# Designing a minibinder against a DtxR-family repressor

The target is an iron (metal) dependent repressor of the DtxR family from Halobacteria, possibly just one domain of it. The site spans several helices and an adjoining loop, which an 83-residue binder approaches with a helix and three strands.

Target sequence: MSGSPQYLLALYITEHRESPPVPPGAVAERFGRTPATVIEAFHRFDDDGLVTYEPYEGAALTERGRDVAEDLHETYVTLSWFFRSVLELDDYEREAMEMAGVVSAETADRLAATLPFDGESVAGVRESVTPSDDATGPRERRESVSTDQNGGE

Starting binder: MSEEEVERKLEEFKREVRKRRGGVSAEEVKAEVERLLGPEAEVTVKALYFSDDKYYAKVKVVFRDEDGERRVVKMLVPVKRER

Modelled complex:
């Protein structure tokens, strides 16, 4: 049942861009799903006390739902880091999204502890602009001078 | 300070940061962890960026435990995009 955790994680990610309640269409569009599938997931989460879903207003995470989604998101980031930095996968975010509900938080924590620290790779940040280079830090465009900062935020 | 105490303090800090709706910057994480663990701990923080405005910092803490052994603790901490 790996698809269900993905929708809770998707809602969590979408809430950072849109004020809750979040319409199911926003989640569906962002993650390439049908609205019907997202609505079904929201109803299941509502039944489980993870989401409050109102068909005319949308979905919002409950406090318990947010705690669960935060664990999923941390697992997702750890997997993204591994897939990007160690396996060099181009589609690492999608792979991480699919696996985040399968990998336990303890497993993800242990994986994070083994990942290289000094070999920094910039995770692909695809807001509405091209991702920054391999340097870390808040960046929105590339510069040839040092790679710590590329310019504005 | 024992490795277990350092890990406990860092886990508590991480839970607190998760609850901060205003978030913290990677630089604030470094400063707060240094304050929490004291000057004997060497703290390195590097930020990760993702396409959905979700950001994390990689945190590495190096310290000597009560037996003088060098210990390393690593974790991810959620951070805000800007300071």
């Amino acid at each position: 049942m790996s698809g269900s955790p993905q929708y809770l994680l998707a809602l969590y990610i979408t809430e950072h861009r849109e004020s809750p309640p979040v319409p199911p269409g926003a989640v569906a569009e962002r993650f390439g799903r049908t609205p019907a599938t997202v609505i079904e997931a929201f109803h299941r989460f509502d039944d489980d006390g993870l989401v409050t879903y109102e068909p005319y207003e949308g979905a919002a995470l409950t406090e318990r739902g947010r705690d669960v989604a935060e664990d999923l998101h941390e697992t997702y980031v750890t997997l993204s880091w591994f897939f990007r930095s160690v396996l060099e996968l181009d589609d690492y975010e999608r792979e991480a999204m699919e696996m985040a509900g399968v990998v336990s938080a303890e497993t993800a924590d242990r994986l994070a502890a083994t990942l290289p620290f000094d070999g920094e790779s910039v995770a692909g940040v695809r807001e509405s602009v091209t991702p920054s280079d391999d340097a870390t830090g808040p960046r929105e465009r590339r510069e040839s001078v040092s790679t710590d900062q590329n310019g504005g935020e | 300070m024992s490795e277990e105490e350092v890990e406990r303090k860092l886990e508590e800090f991480k839970r607190e940061v998760r609850k901060r709706r205003g978030g913290v910057s990677a630089e604030e994480v470094k400063a707060e962890v240094e304050r929490l663990l004291g000057p004997e701990a060497e703290v390195t923080v590097k930020a990760l960026y993702f396409s959905d405005d979700k950001y994390y910092a990689k945190v590495k803490v190096v310290f000597r435990d009560e037996d003088g052994e060098r210990r390393v603790v690593k974790m991810l901490v959620p951070v805000k995009r800007e300071r």

All structures and outcomes here are computed, not measured. Each candidate is built on and compared with the baseline, the best design so far. Replaced residues are always the binder's, and the residues they touch are the target's.

## Candidate 1

Aspartate goes in place of Thr44, isoleucine in place of Leu48 and phenylalanine in place of Lys54. Thr44 touches Phe117, Leu48 touches Trp81, and Lys54 lies against Tyr12, His16 and His73, hydrogen-bonding to Tyr12.

The combination is computed to be favorable and becomes the baseline. Asp44 keeps Phe117, Ile48 moves to Val125, and Phe54 trades the hydrogen bond for contact with Ile13. A ring plausibly suits this largely aromatic patch, though no replacement is isolated.

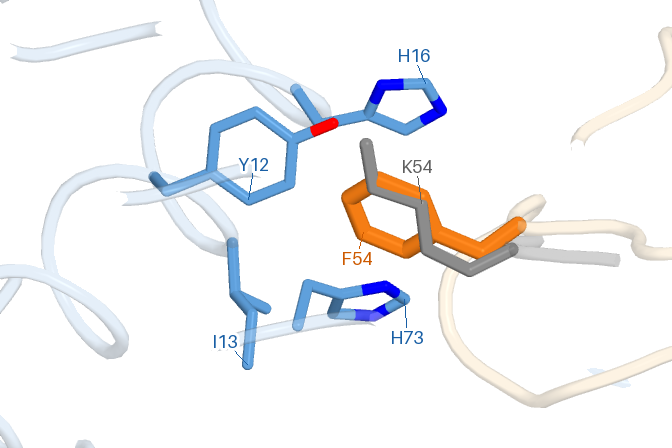
Phenylalanine in place of Lys54 beside Tyr12, Ile13, His16 and His73, with the old side chain gray, the new orange and target residues blue. Here and below, any dashes link polar atoms that lie close in one sampled model; the text follows the consensus of the predictions, so the two can differ.

## Candidate 2

This puts phenylalanine in place of both Ile48 and Lys58, and proline in place of Phe54. Ile48 touches Val125, Lys58 touches Trp81 and Phe117, and Phe54 covers the Tyr12 patch.

It is less likely to bind, by the model. Both new rings reach Trp81, but Pro54 loses Ile13, and the backbone hydrogen bond from binder Asp53 to His16 disappears. Proline may distort the strand.

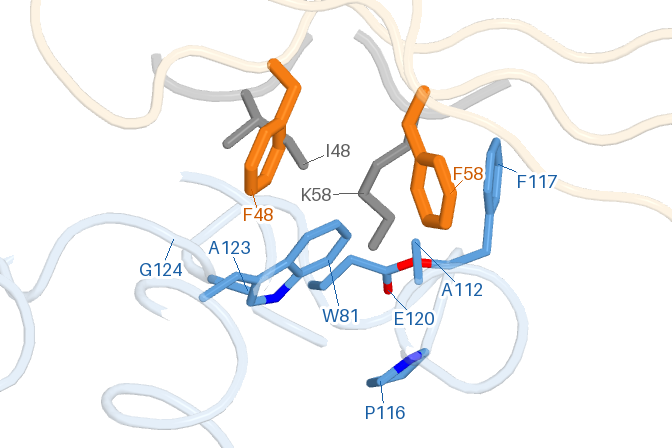
Phenylalanine in place of Lys58 and Ile48, near Trp81 and Phe117.

## Candidate 3

Isoleucine goes in place of Asp52, which touches Ile13 and Arg17 and pairs with Arg30, and tyrosine in place of Phe54, on the Tyr12 patch.

The pair is computed to be unfavorable. With no reliable pose, the cause is uncertain: either the lost salt bridge or the added hydroxyl could matter.

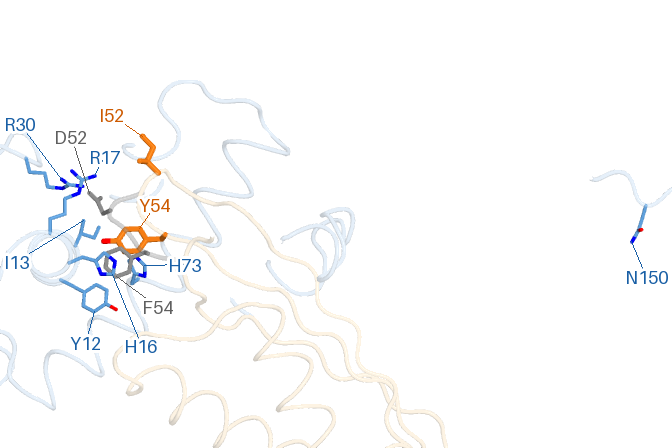
Tyrosine in place of Phe54 and isoleucine in place of Asp52, near Tyr12, His16 and Arg30.

## Candidate 4

Here methionine is in place of Phe54, on the Tyr12 patch, and tyrosine in place of Lys74, which touches Ala113 and hydrogen-bonds to the Leu115 backbone.

The computed effect is about neutral, so the baseline stays. Met54 gives up Tyr12, while Tyr74 swaps the hydrogen bond for contact with Phe117. Gains and losses may cancel.

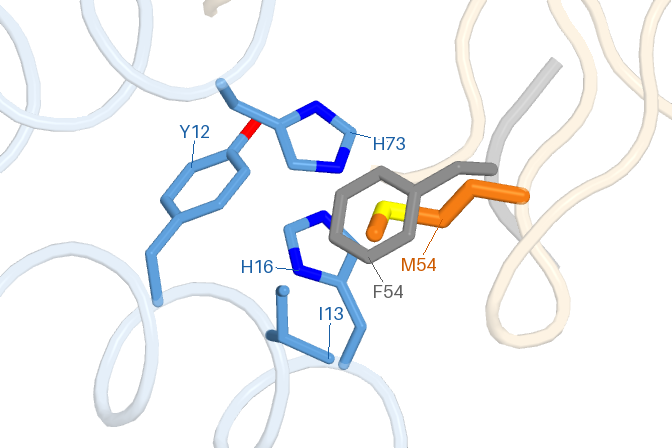
Methionine in place of Phe54, with Tyr12, Ile13, His16 and His73.

## Candidate 5

Proline goes in place of Tyr49, whose backbone hydrogen-bonds to that of Arg126.

By the model, binding becomes far less likely, and no dependable pose emerges. Proline lacks an amide hydrogen and fits strands poorly, so it probably disrupts the backbone here.

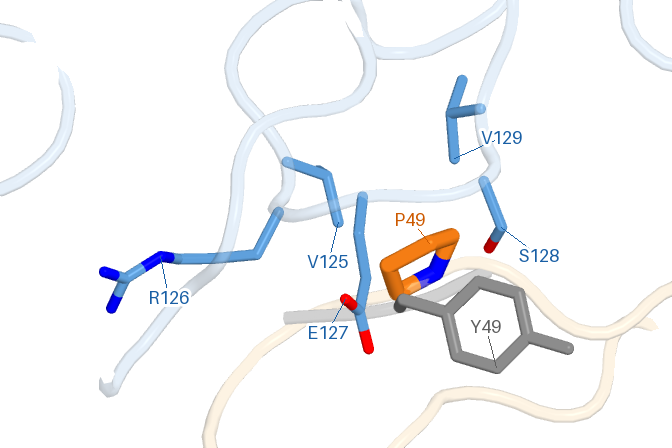
Proline in place of Tyr49, overlaid on the earlier pose beside Val125 through Val129.

## Candidate 6

This candidate has glutamate in place of Asp44, which rests on Phe117, and phenylalanine in place of Leu76, which rests on Trp81.

Predicted binding is essentially unchanged, and neither is kept. Glu44 retains Phe117, while Phe76 meets Val77, Thr78 and Leu115 but leaves Trp81, perhaps an even exchange.

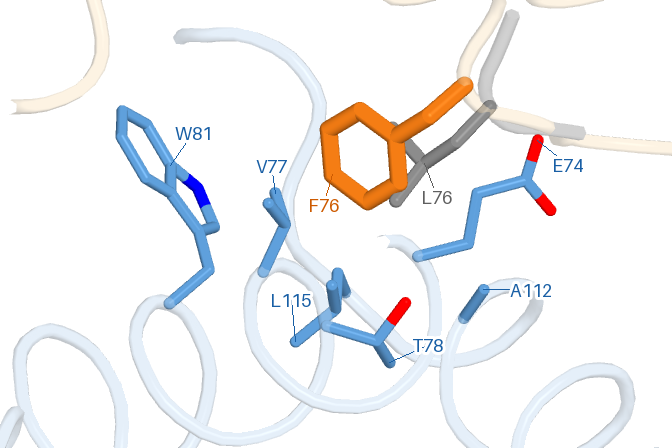
Phenylalanine in place of Leu76, among Val77, Thr78, Trp81 and Leu115.

## Candidate 7

Arginine goes in place of Lys19, a helix residue that forms a salt bridge with Asp67.

The model finds binding about as likely, and the baseline stands. Arg19 makes no lasting contact, suggesting that this bridge contributes little.

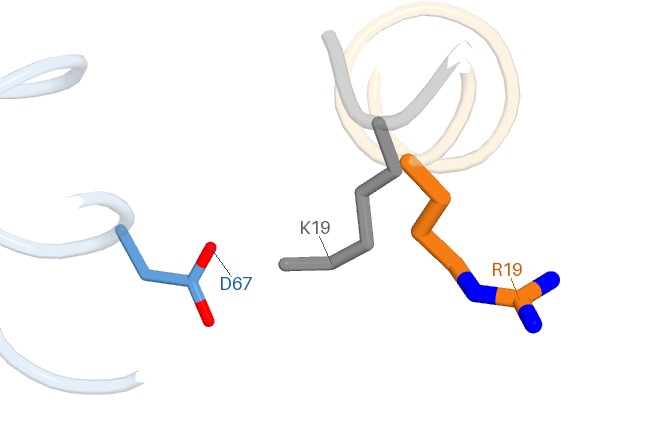
Arginine in place of Lys19, with Asp67.

## Candidate 8

The one replacement is phenylalanine in place of Lys58, which lies against Trp81 and Phe117.

It is computed to be favorable and is carried forward. Phe58 keeps both partners and adds Leu115. These greasy neighbors probably prefer a ring to a charge, which suggests that candidate 2 suffered from its other replacements.

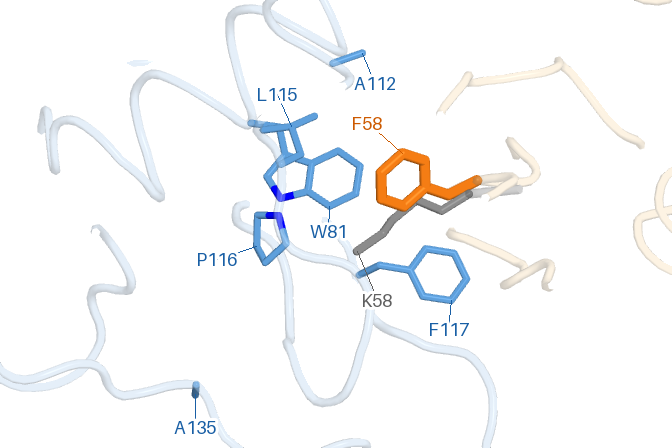
Phenylalanine in place of Lys58, beside Trp81, Leu115 and Phe117.

## Candidate 9

Glycine goes in place of Asp53, whose backbone hydrogen-bonds to His16, and phenylalanine in place of Leu76, now touching Thr78 and Trp81.

This design is more likely to bind, by the model, and becomes the baseline. Gly53 preserves the hydrogen bond, and Phe76 adds Val77, Ala112 and Leu115 while holding Trp81, unlike in candidate 6. Fuller hydrophobic packing may explain the gain, but glycine could share the credit.

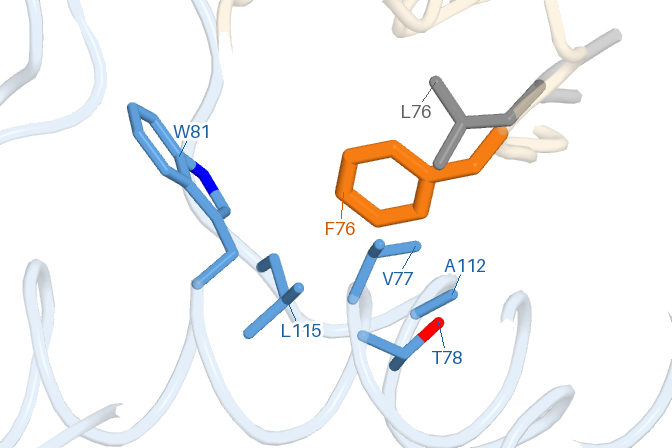
Phenylalanine in place of Leu76, with Val77, Thr78, Trp81, Ala112 and Leu115.

## Candidate 10

This puts methionine in place of Lys46 and arginine in place of Lys60. Both lysines lie on Phe117, pairing with Asp118 and Glu120 respectively.

The result is computed to be strongly unfavorable. Both salt bridges vanish, Met46 keeps only Phe117, and Arg60 just grazes it. Removing a positive charge beside this acidic loop may unseat the sheet.

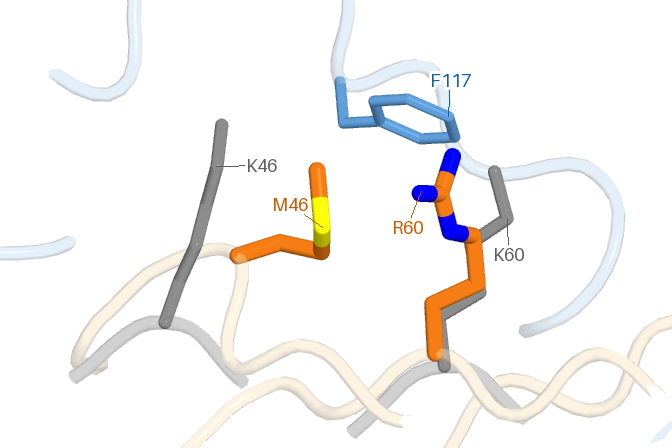
Methionine in place of Lys46 and arginine in place of Lys60 near Phe117, with the old binder overlaid on the new pose.

## Candidate 11

Isoleucine goes in place of Leu36, which has no regular target contact, and arginine in place of Lys60, which touches Phe117 and pairs with Glu120.

The model makes this one more likely to bind, and both are kept. Arg60 retains the same partners and Ile36 gains none, so the contacts don't explain the improvement. Arginine's acceptance here does point to Met46 as the likelier problem in candidate 10.

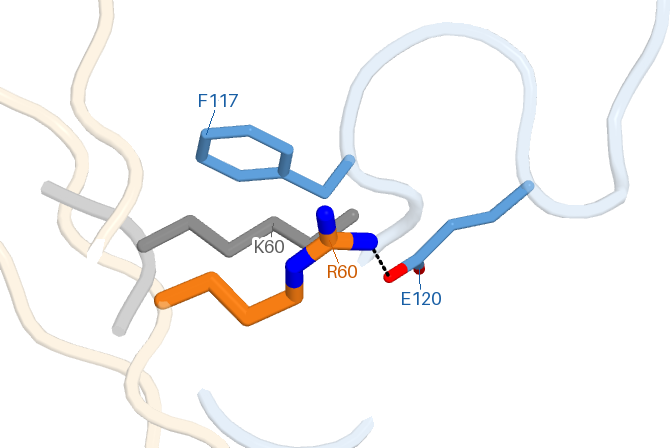
Arginine in place of Lys60, beside Phe117 and Glu120.

## Candidate 12

Here glutamine is in place of Arg15, which pairs with Asp71, and tryptophan in place of Phe50, which sits on Val77 and Trp81.

Binding is far less likely, by the model. Trp50 adds Tyr76 and Ser80, but Gln15 loses its partner, and binder Gly53 and Lys74 lose their bonds to His16 and Glu120. The missing charge, the bulkier ring or both may be responsible.

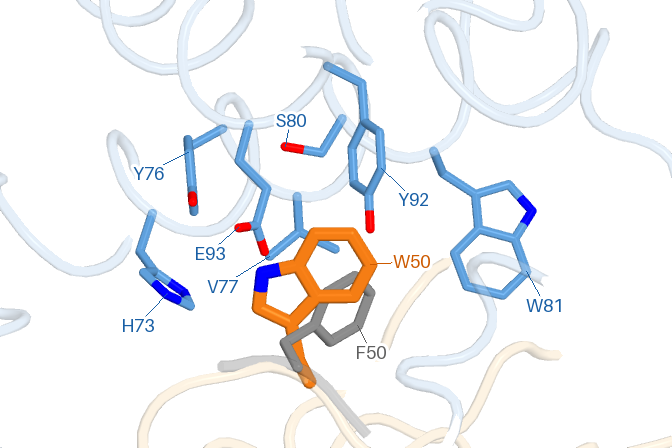
Tryptophan in place of Phe50, near Tyr76, Val77, Ser80 and Trp81.

## Candidate 13

Arginine goes in place of Lys14, which pairs with Glu74, and isoleucine in place of Lys46, which touches Phe117 and pairs with Asp118.

Together they are computed to be highly unfavorable. Arg14 switches to Asp109, Ile46 keeps only Phe117, and binder residues 44, 48 and 50 lose contacts, as in candidate 10. That recurrence implicates the loss of Lys46, though Arg14 may contribute.

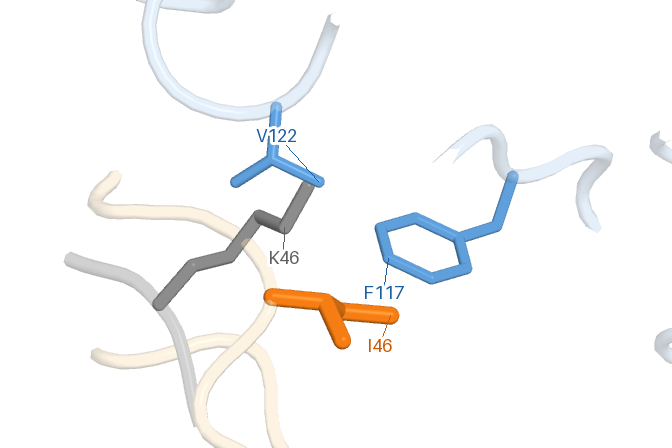
Isoleucine in place of Lys46 near Phe117 and Val122, with the old binder overlaid on the new pose.

## Candidate 14

This has aspartate in place of Ser51, valine in place of Phe54 and tryptophan in place of Arg60. Ser51 hydrogen-bonds to Glu93, Phe54 covers the Tyr12 patch, and Arg60 meets Phe117 and Glu120.

The model rates it far less likely to bind and gives no trustworthy pose. Asp51 could repel Glu93, valine may underfill the patch, and tryptophan cannot form a salt bridge.

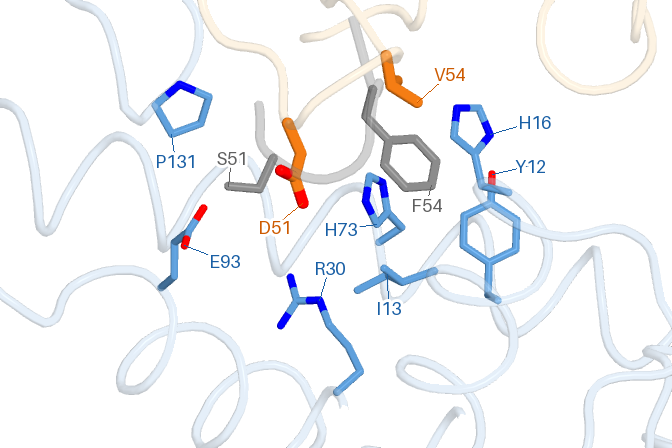
Valine in place of Phe54 and aspartate in place of Ser51, overlaid on the earlier pose near Tyr12, His73 and Glu93.

## Candidate 15

Tyrosine goes in place of Lys74, which touches Ala113, hydrogen-bonds to the Leu115 backbone and now pairs with Glu120. Serine goes in place of Arg81, which has no stable partner.

The pair is computed to be very unfavorable. Tyr74 lies on Ala113 and Phe117 without either polar link, and binder Lys46 loses Asp118. Tyrosine was tolerated in candidate 4, whose baseline lacked this Glu120 bridge, so the bridge may matter, although Ser81 cannot be excluded.

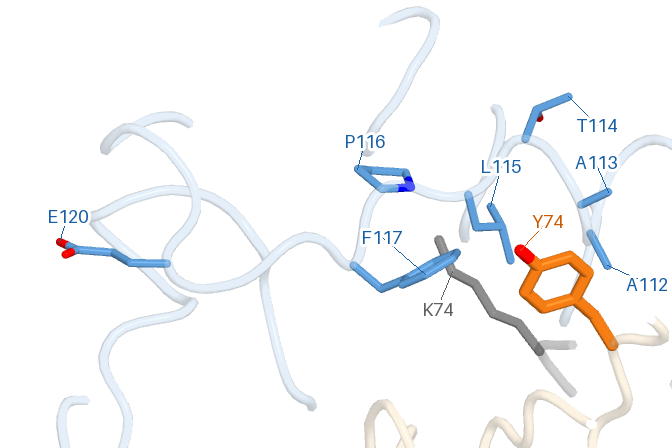
Tyrosine in place of Lys74, beside Ala113, Leu115, Phe117 and Glu120.

## Candidate 16

This puts arginine in place of Tyr49, tyrosine in place of Phe58 and leucine in place of Arg60. Tyr49 now has no consistent contact, Phe58 touches Leu115 and Phe117, and Arg60 meets Phe117 and Glu120.

By the model, it is much less likely to bind. Arg49 finds no partner, Tyr58 hydrogen-bonds to the Leu115 and Pro116 backbone, and Leu60 keeps only Phe117. The new bonds may not repay the lost salt bridge and Leu115 packing.

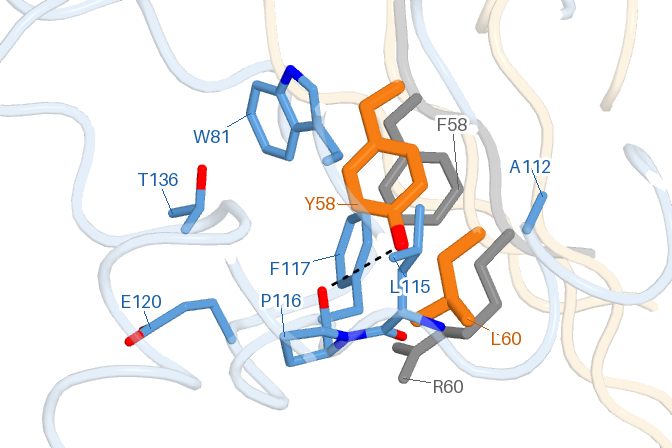
Tyrosine in place of Phe58 and leucine in place of Arg60, near Leu115, Pro116, Phe117 and Glu120.

## Candidate 17

Glutamine goes in place of Glu82, a loop residue without a persistent target contact.

The replacement is computed to be roughly neutral and is not kept. Gln82 also lacks a partner, which probably explains the indifference, although binder Phe50 slips off Trp81.

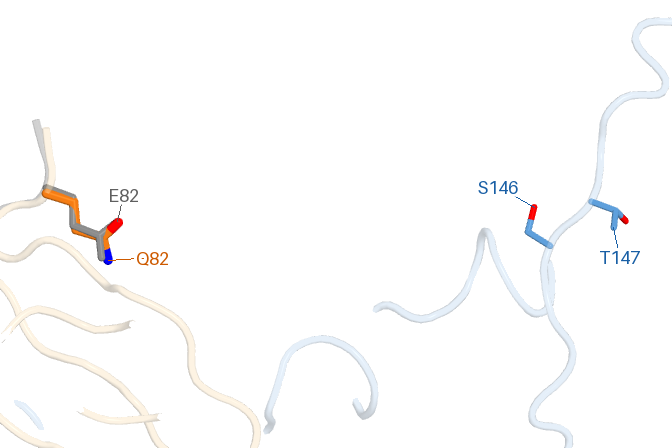
Glutamine in place of Glu82, with Ser146 and Thr147.

## What this target wants

The overall best is candidate 11, with a confidently predicted interface and a far greater modelled likelihood of binding than the start. It carries the replacements Ile36, Asp44, Ile48, Gly53, Phe54, Phe58, Arg60 and Phe76.

Final binder: MSEEEVERKLEEFKREVRKRRGGVSAEEVKAEVERILGPEAEVDVKAIYFSDGFYYAFVRVVFRDEDGERRVVKMFVPVKRER

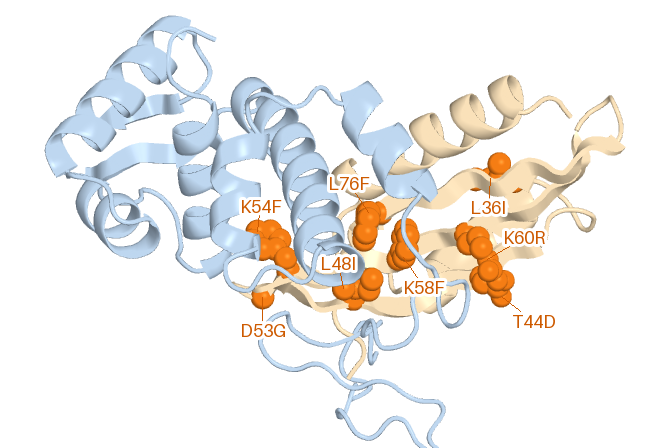
The final complex, with the target pale blue, the binder pale orange and side chains that differ from the start as orange spheres.

The predictions favor a hydrophobic center: phenylalanines at binder positions 50, 58 and 76 over the target's Val77, Trp81, Leu115 and Phe117, plus another at 54 on the Tyr12 patch. Only the gain at 58 is isolated.

Around that center, they favor complementary charges. Binder Lys46, Arg60 and Lys74 face the target's Asp118 and Glu120, while binder Lys14, Arg15 and Arg18 face its Asp71 and Glu74. Binder Asp52 pairs with Arg17 and Arg30, and binder Ser51 and Tyr56 hydrogen-bond to Glu93 and His73.

The predictions argue against proline in the contacting strands and against trading those salt bridges for hydrophobic side chains, especially at binder position 46, though most of that evidence comes from combined replacements.